Design review of a nanobody against a DUF262 domain-containing protein

The starting design is a 121-residue nanobody that sits mainly on the beta strands of a DUF262 domain-containing protein from Methanococcus maripaludis, using its CDR loops and part of its framework. All structures and binding outcomes here come from computation, and none has been measured.

Target sequence: MQDLKVEKIIPYNIYFSISECKQLIDESYLVIDRGLPREYYYDDIKASEIVESILLPRVLGEVIYLHEEDSVYYSSIDGKQRILSMIRFINNEFPLTELKKLKELNGKYFRDLDSQLQRKYEKWGIWAILLKKES

Starting nanobody: QVQLVESGGGLVQAGGSLRLSCTASGYSGIFSVMAWYRQAPGKERELVAAINSDGNIPYADSVKGRFTISRDNTKNTVSLQMDSLKPEDTAVYYCNASRRRRSPLDPDNFWGQGTQVTVSS

Folding the sequences together gives this model.
């Protein structure tokens, strides 16, 4: 007899682009920063490492974990840093700094990238897993 | 009605190999994501590997280099080749498929019944 007191957590696969992520945040369907102090702590160097990993030839990405409350979606702490770094760059909030591989891009904001790189970045897919209790 | 049916589980000695397969019926389109999850007793279900229609593939760190996911969109089949199996890989393995609806945050998700993989030391 299975123990009926154990809650089952069911993962849901979610795959969306950086541009879709930005739109969902702008429309308040995805909440990354709840306005609490120091929710984002990456410096420009670390944020640039995230952007560089996206612009390099196809590499398997890490998965970001989400949860849902009242039809609004929230990221885990580690997922917040990655997502916010991605969004800060597409919003032209910092220049790429101390890149180790794509050194020719150092000093460039998103707006300074050629259109092919901009589209590659915008279309880059975020793997997310929504952890949801079985209802 | 979409149904996912797994096959290929079983008992194998450490260092051995298994190939899991999962076929979806009841849908003629292409799922945006097909994936394998696993759940050991007392643990939460965890992602093993996923593959989107464009071929981008995340793997769990614990299986990277040992497991290979692939899909055949013409048959709506996803497979998981599991090499160099370890006792830690013992779990029920679940097939999962996702298809987008209106929002990328609210896809249809479908699950198979699971297939047991047991790796003896």
């Amino acid at each position: 007899m299975q123990d009926l007191k154990v809650e089952k957590i069911i993962p849901y696969n979610i795959y969306f682009s950086i541009s879709e992520c930005k739109q969902l945040i702008d429309e308040s369907y995805l909440v990354i920063d709840r306005g609490l102090p120091r929710e984002y702590y990456y410096d420009d160097i670390k944020a640039s490492e995230i952007v560089e990993s996206i612009l390099l030839p196809r590499v398997l990405g890490e998965v970001i974990y989400l949860h849902e409350e009242d039809s609004v979606y929230y990221s885990s702490i580690d997922g917040k840093q990655r997502i916010l770094s991605m969004i800060r760059f597409i919003n032209n909030e910092f220049p790429l700094t101390e890149l180790k591989k794509l050194k020719e891009l150092n000093g460039k904001y998103f707006r300074d990238l050629d259109s092919q790189l901009q589209r590659k970045y915008e279309k880059w897919g975020i793997w997310a897993i929504l952890l949801k209790k079985e209802s | 009605q979409v149904q996912l049916v797994e096959s290929g589980g079983g008992l194998v000695q450490a260092g051995g190999s298994l190939r899991l397969s999962c076929t979806a019926s009841g849908y003629s389109g292409i799922f945006s994501v097909m994936a394998w999850y696993r759940q050991a007793p007392g643990k939460e279900r965890e992602l093993v590997a996923a593959i989107n229609s464009d071929g981008n593939i995340p793997y769990a760190d614990s299986v990277k280099g040992r497991f290979t996911i692939s899909r055949d969109n013409t048959k709506n089949t996803v497979s998981l080749q599991m090499d160099s199996l370890k006792p830690e890989d013992t779990a029920v393995y679940y097939c999962n498929a996702s298809r987008r609806r209106r929002s990328p945050l609210d896809p249809d998700n479908f699950w198979g019944q699971g297939t047991q993989v047991t790796v003896s030391s």

Numbering runs sequentially along each chain, with no antibody scheme applied. The binder's Val33 in CDR1 and Ala50, Asn52, Asn56 and Pro58 in CDR2 gather around target Trp127. Framework Tyr37 and CDR3 follow the target strand from Ile10 to Phe16, and CDR3 also reaches the helix carrying Glu20 and Leu24. Each round mutates the best design so far, called the parent sequence.

The thing to know about the first mutation, methionine in place of Arg100 in CDR3, is that it is predicted to weaken the interaction. Arginine forms a salt bridge with target Glu20, which neutral methionine cannot do. The variant has no reliably modelled position on the target, so the cause is uncertain. Arg100 stays.

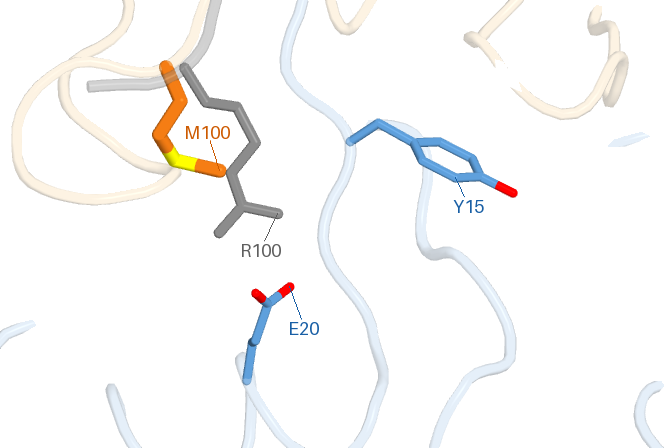
Methionine in place of Arg100 near target Tyr15 and Glu20, with the old side chain gray, the new one orange and target residues blue. The close-ups each come from a single predicted structure, whose polar contacts are dashed; the text follows the consensus of the predictions, so the two can differ.

With valine in place of Pro107 in CDR3, the variant is a better predicted binder than the parent sequence. Proline rests against target Ile14, while valine touches both Ile14 and Tyr12. Binder Ser98 gains a hydrogen bond to the backbone of target Asn13, and binder Pro104 meets target Glu20 and Leu24, although binder Asn56 leaves target Arg58. Valine probably covers the hydrophobic strand surface better and lets the loop settle without proline's constraint. It is carried forward.

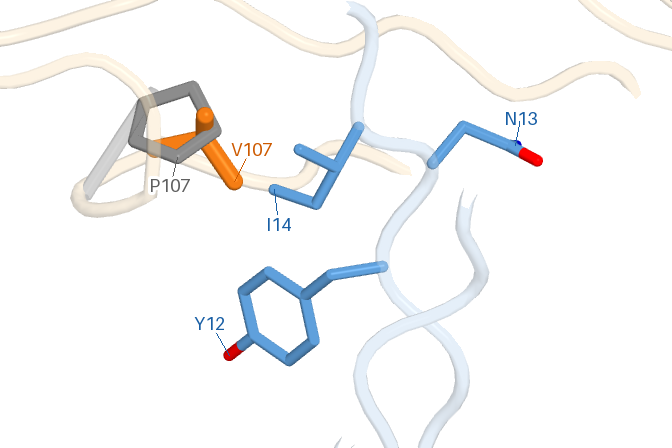
Valine in place of Pro107, with target Tyr12, Asn13 and Ile14.

The variant with isoleucine in place of Asn52 in CDR2 is expected to bind far more weakly than the parent sequence. Both side chains lie against target Tyr15 and Trp127, but only asparagine hydrogen-bonds to Tyr15. Binder Arg100 also loses a hydrogen bond to that tyrosine's backbone, and binder Leu105 loses target Leu66. A branched aliphatic group may suit this aromatic site less well than a flat, polar one. Isoleucine is dropped.

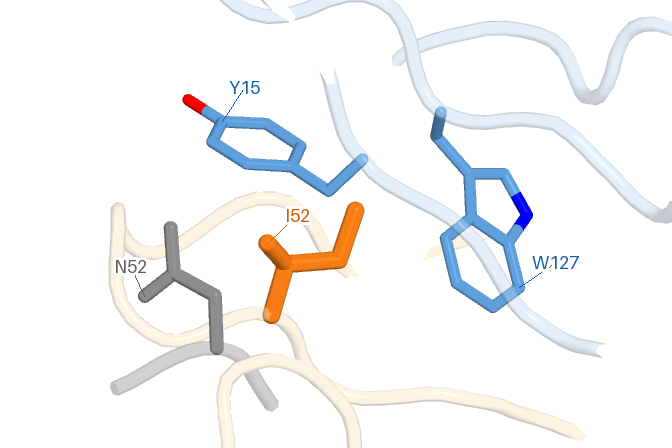
Isoleucine in place of Asn52, with target Tyr15 and Trp127.

Against the target, phenylalanine in place of Leu105 in CDR3 is modelled to perform on par with the parent sequence. Leucine nestles among target Ile14, Phe16, Leu24, Leu66 and Tyr73, with a backbone hydrogen bond to Tyr73. Phenylalanine gives up Phe16 and that bond, and binder Ser98 loses its bond to the strand. The remaining hydrophobic packing seems sufficient, but with no gain, leucine stays.

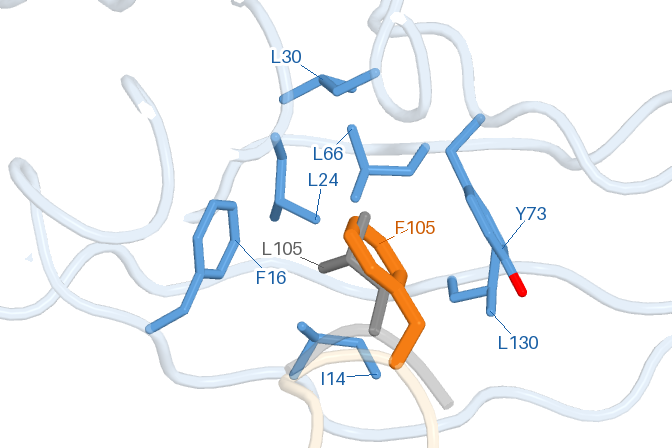
Phenylalanine in place of Leu105, with target Ile14, Phe16, Leu24, Leu66 and Tyr73.

In silico, threonine in place of Ser103 gives about the same affinity as the parent sequence. Neither residue keeps a lasting hold on the target from this CDR3 position, which may be why the extra methyl group matters little. Binder Pro104 and Leu105 lose target Leu24 and Leu66, respectively, at no evident cost. Serine is kept.

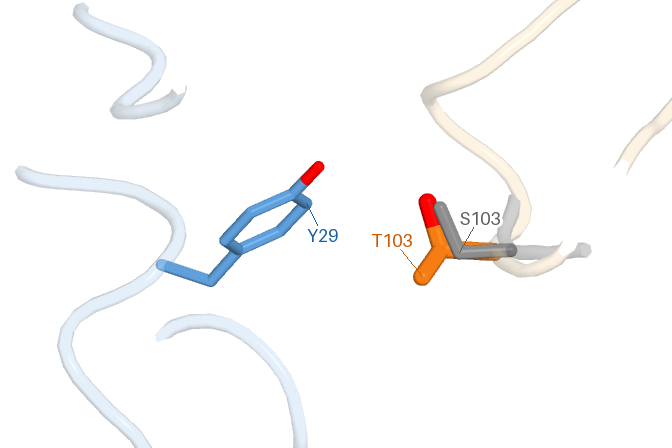
Threonine in place of Ser103, with target Tyr29.

The thing to know about leucine in place of Arg100 is that it leaves the predicted interaction about as strong as before. Arginine's salt bridge to target Glu20 and hydrogen bond to the Tyr15 backbone disappear, and leucine makes no stable contact of its own. Binder Ser98 and Leu105 lose their hydrogen bonds too. The contacts do not explain why these losses are tolerated. The parent sequence is unchanged.

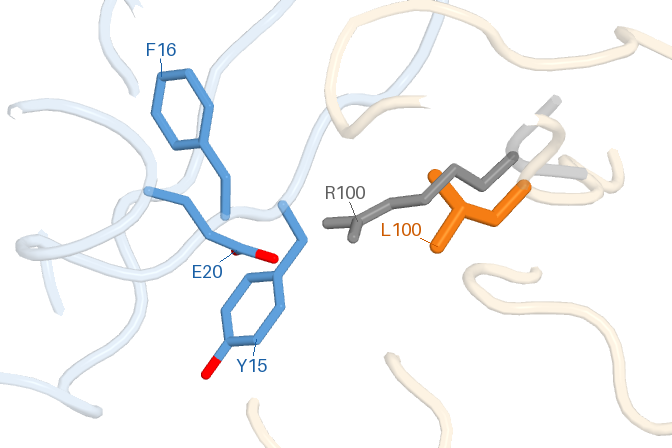
Leucine in place of Arg100, with target Tyr15, Phe16 and Glu20.

With leucine in place of Asn96, at the base of CDR3, the variant is a worse predicted binder than the parent sequence. A hydrogen bond to target Asn13 becomes simple packing. Farther along the loop, Pro104 loses target Leu24, and Leu105 loses target Leu66 and its bond to Tyr73. The target's amide likely prefers a polar partner to a hydrocarbon of similar size. Asn96 remains.

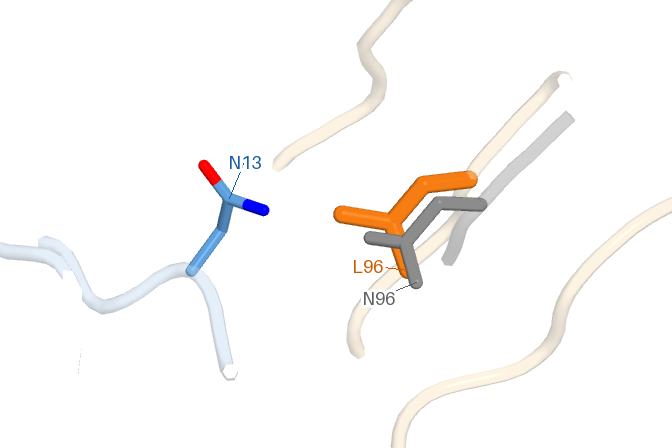
Leucine in place of Asn96, with target Asn13.

A variant combining glycine in place of Ser98 with leucine in place of Arg100 is expected to show far weaker binding than the parent sequence. The original CDR3 residues hydrogen-bond to the target backbone at Asn13 and Tyr15, and arginine also pairs with Glu20. The variant cannot be placed on the target with confidence. Since Leu100 alone is tolerated in this parent, suspicion falls on glycine or on the combination, perhaps through a loop left too flexible. Neither mutation is kept.

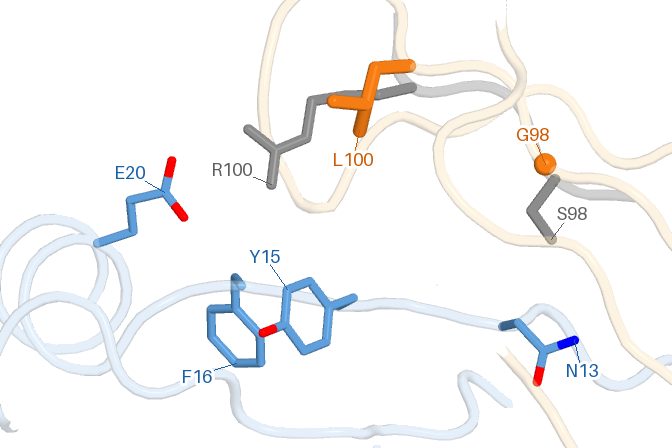
Glycine in place of Ser98 and leucine in place of Arg100, with target Asn13, Tyr15, Phe16 and Glu20.

Against the target, isoleucine in place of Leu105 is computed to do about as well as the parent sequence. It retains target Ile14, Leu24 and Tyr73 but misses Phe16, Leu66 and the backbone hydrogen bond, while binder Pro104 slips off Leu24. This hydrophobic patch apparently accepts more than one nonpolar shape. Leucine stays.

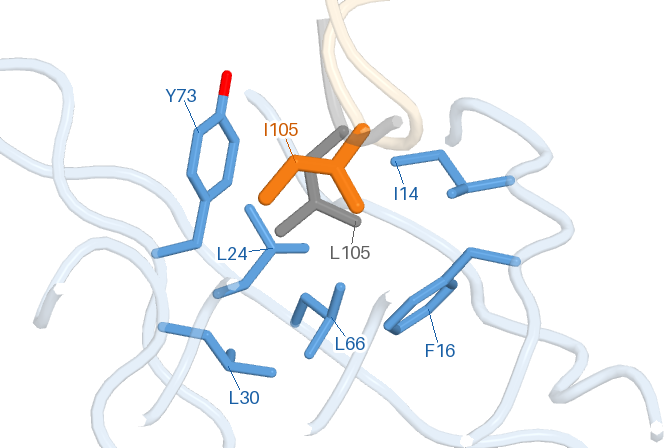
Isoleucine in place of Leu105, with target Ile14, Phe16, Leu24, Leu66 and Tyr73.

With tyrosine in place of Asp106 in CDR3, computed affinity is level with that of the parent sequence. Aspartate only grazes target Tyr73, and tyrosine finds no consistent partner, suggesting that neither the charge nor the ring contributes much. Binder Arg100 and Leu105 lose their hydrogen bonds to target Tyr15 and Tyr73 without shifting the outcome. The mutation is not adopted.

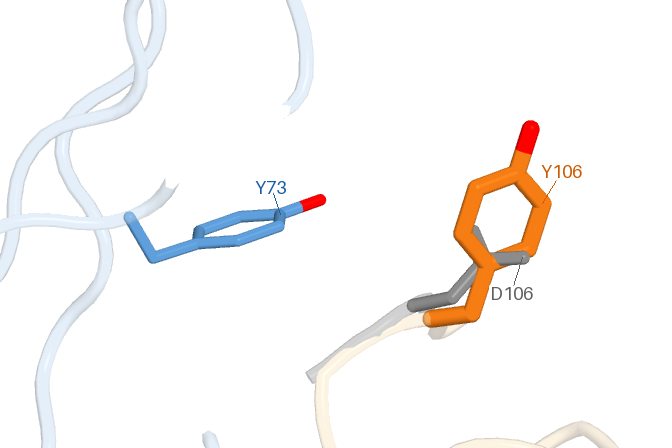
Tyrosine in place of Asp106, with target Tyr73.

The thing to know about tyrosine in place of Leu105 is that it greatly weakens the modelled interaction. Tyrosine keeps target Leu24 and Tyr73, including the backbone bond, and reaches Tyr29, but abandons Ile14, Phe16 and Leu66. Binder Val107 also loses Ile14 and Arg100 loses its backbone partner, although framework Trp111 gains target Ile10. Because phenylalanine is tolerated, the likely problem is the hydroxyl, which is costly to bury among nonpolar residues. Leucine is retained.

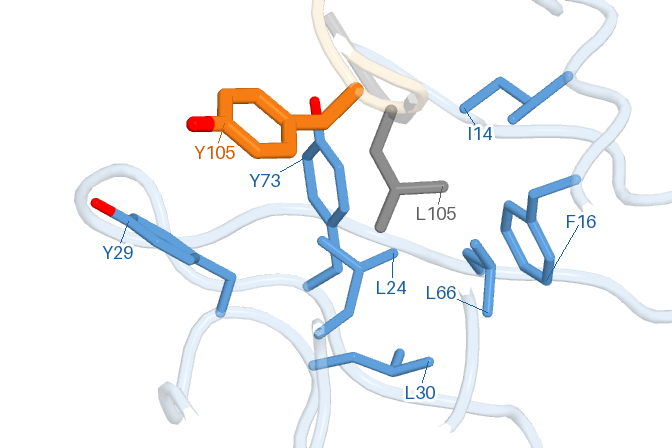
Tyrosine in place of Leu105, with target Ile14, Phe16, Leu24, Tyr29, Leu66 and Tyr73.

With leucine in place of Ile51 in CDR2 and lysine in place of Pro104 in CDR3, the variant is a far worse predicted binder than the parent sequence. Ile51 hardly reaches target Trp127, whereas Pro104 leans on the target helix at Glu20 and Leu24. Losing proline could unsettle CDR3, and leucine could disturb the support for CDR2, but this round yields no dependable complex and does not separate the mutations. Both are discarded.

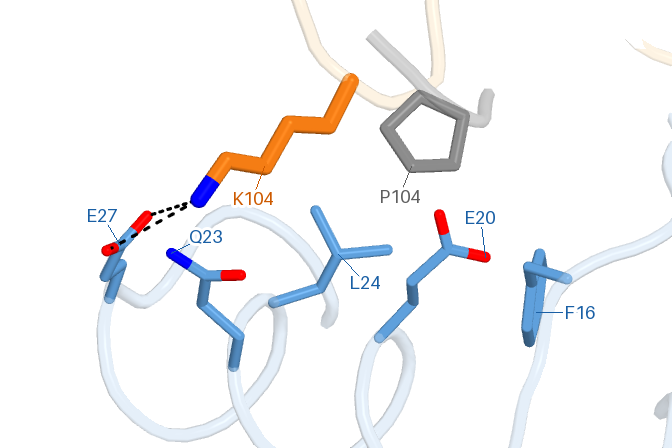
Lysine in place of Pro104, with target Phe16, Glu20, Gln23, Leu24 and Glu27.

In silico, histidine in place of Asn52 improves affinity over the parent sequence. Histidine still lies against target Tyr15 and Trp127, without asparagine's hydrogen bond. Binder Asp54 now touches and hydrogen-bonds to Tyr15, and binder Asn56 closes against the same residue. In CDR3, Ser98 and Leu105 lose their hydrogen bonds, and Leu105 leaves target Leu66. Taken with the isoleucine round, this suggests that a flat, polar shape matters more here than a direct hydrogen bond. His52 joins Val107 in the parent sequence.

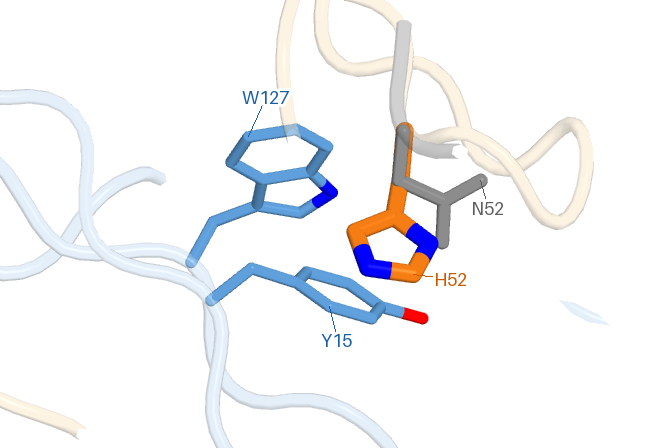
Histidine in place of Asn52, with target Tyr15 and Trp127.

The variant with tyrosine in place of Asp54 in CDR2 is expected to bind more weakly than this new parent sequence. Aspartate's hydrogen bond and packing with target Tyr15 dwindle to a glancing touch. Binder Asn56 loses its packing against target Tyr15 and Arg58, and binder Tyr59 leaves target Leu60, though Leu105 regains target Leu66. The bulky ring probably cannot reproduce the short carboxylate's geometry. Asp54 stays.

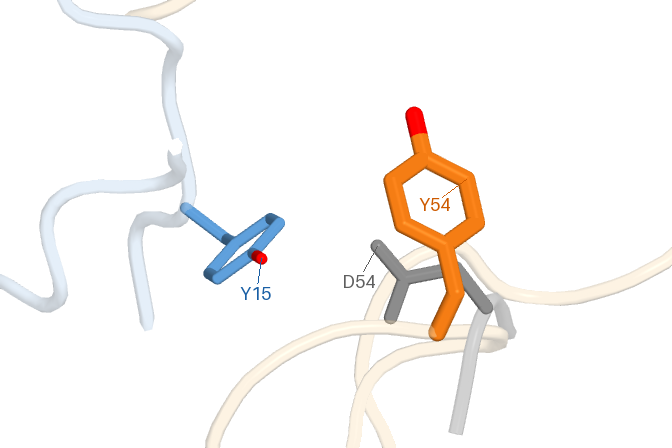
Tyrosine in place of Asp54, with target Tyr15.

Against the target, asparagine in place of Arg100 is predicted to perform far worse than the parent sequence. The links to target Glu20 and the Tyr15 backbone vanish with nothing steady replacing them, and binder Leu105 loses target Ile14. Leucine at position 100 sheds the same polar links harmlessly in an earlier parent, so their loss cannot be the whole explanation. Arginine is kept.

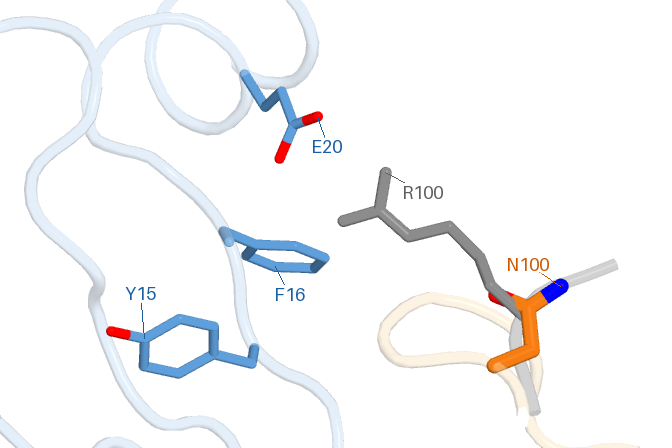
Asparagine in place of Arg100, with target Tyr15, Phe16 and Glu20.

With serine in place of Asn56 and isoleucine in place of Pro58, both in CDR2, computed affinity improves over the parent sequence. Asparagine touches target Tyr15 and Arg58 and hydrogen-bonds to Arg58 and Trp127, while serine concentrates on Tyr15, touching it and hydrogen-bonding to it. Isoleucine covers target Val63 and Trp127 as proline does, and binder Leu105 recovers target Leu66. Either the new hydrogen bond or a better hydrophobic fit could contribute, but neither mutation is tested alone. Both are carried forward.

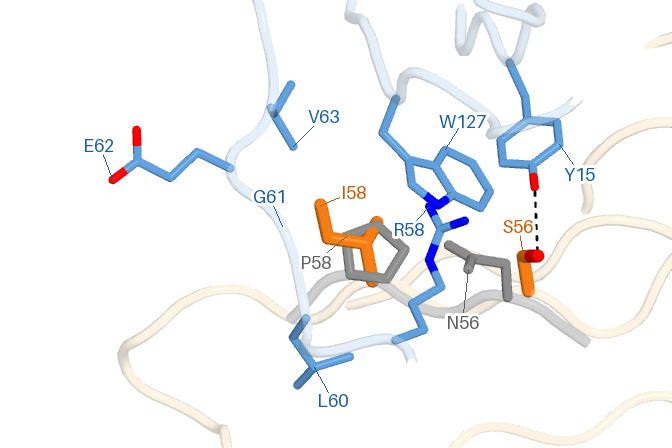
Serine in place of Asn56 and isoleucine in place of Pro58, with target Tyr15, Arg58, Val63 and Trp127.

The best design overall carries His52, Ser56, Ile58 and Val107. It is predicted to bind far better than the starting design, and its interface is modelled with confidence.

Final nanobody: QVQLVESGGGLVQAGGSLRLSCTASGYSGIFSVMAWYRQAPGKERELVAAIHSDGSIIYADSVKGRFTISRDNTKNTVSLQMDSLKPEDTAVYYCNASRRRRSPLDVDNFWGQGTQVTVSS

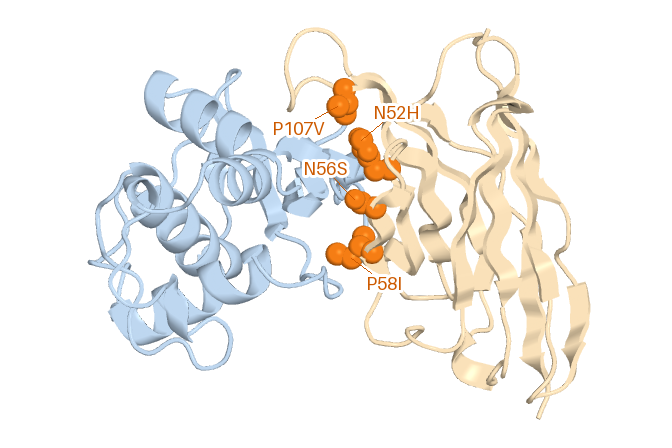
The final complex, with the target pale blue, the binder pale orange and side chains that differ from the start as orange spheres.

The predictions favor a binder that surrounds target Tyr15 and Trp127 with CDR2 while laying CDR3 along the strand and helix. In CDR2, that means a flat, polar histidine at 52, a short hydrogen-bonding aspartate at 54, and small, polar Ser56 together with hydrophobic Ile58. In CDR3, they favor asparagine at 96 for target Asn13, valine at 107 for target Tyr12 and Ile14, and nonpolar leucine, isoleucine or phenylalanine at 105. Arginine is the safest choice at 100, although leucine is tolerated in one parent, and the mutations tried at 103 and 106 offer nothing. The predictions argue against isoleucine at 52, tyrosine at 54 or 105, leucine at 96, and methionine or asparagine at 100, as well as the pairings of Gly98 with Leu100 and Leu51 with Lys104.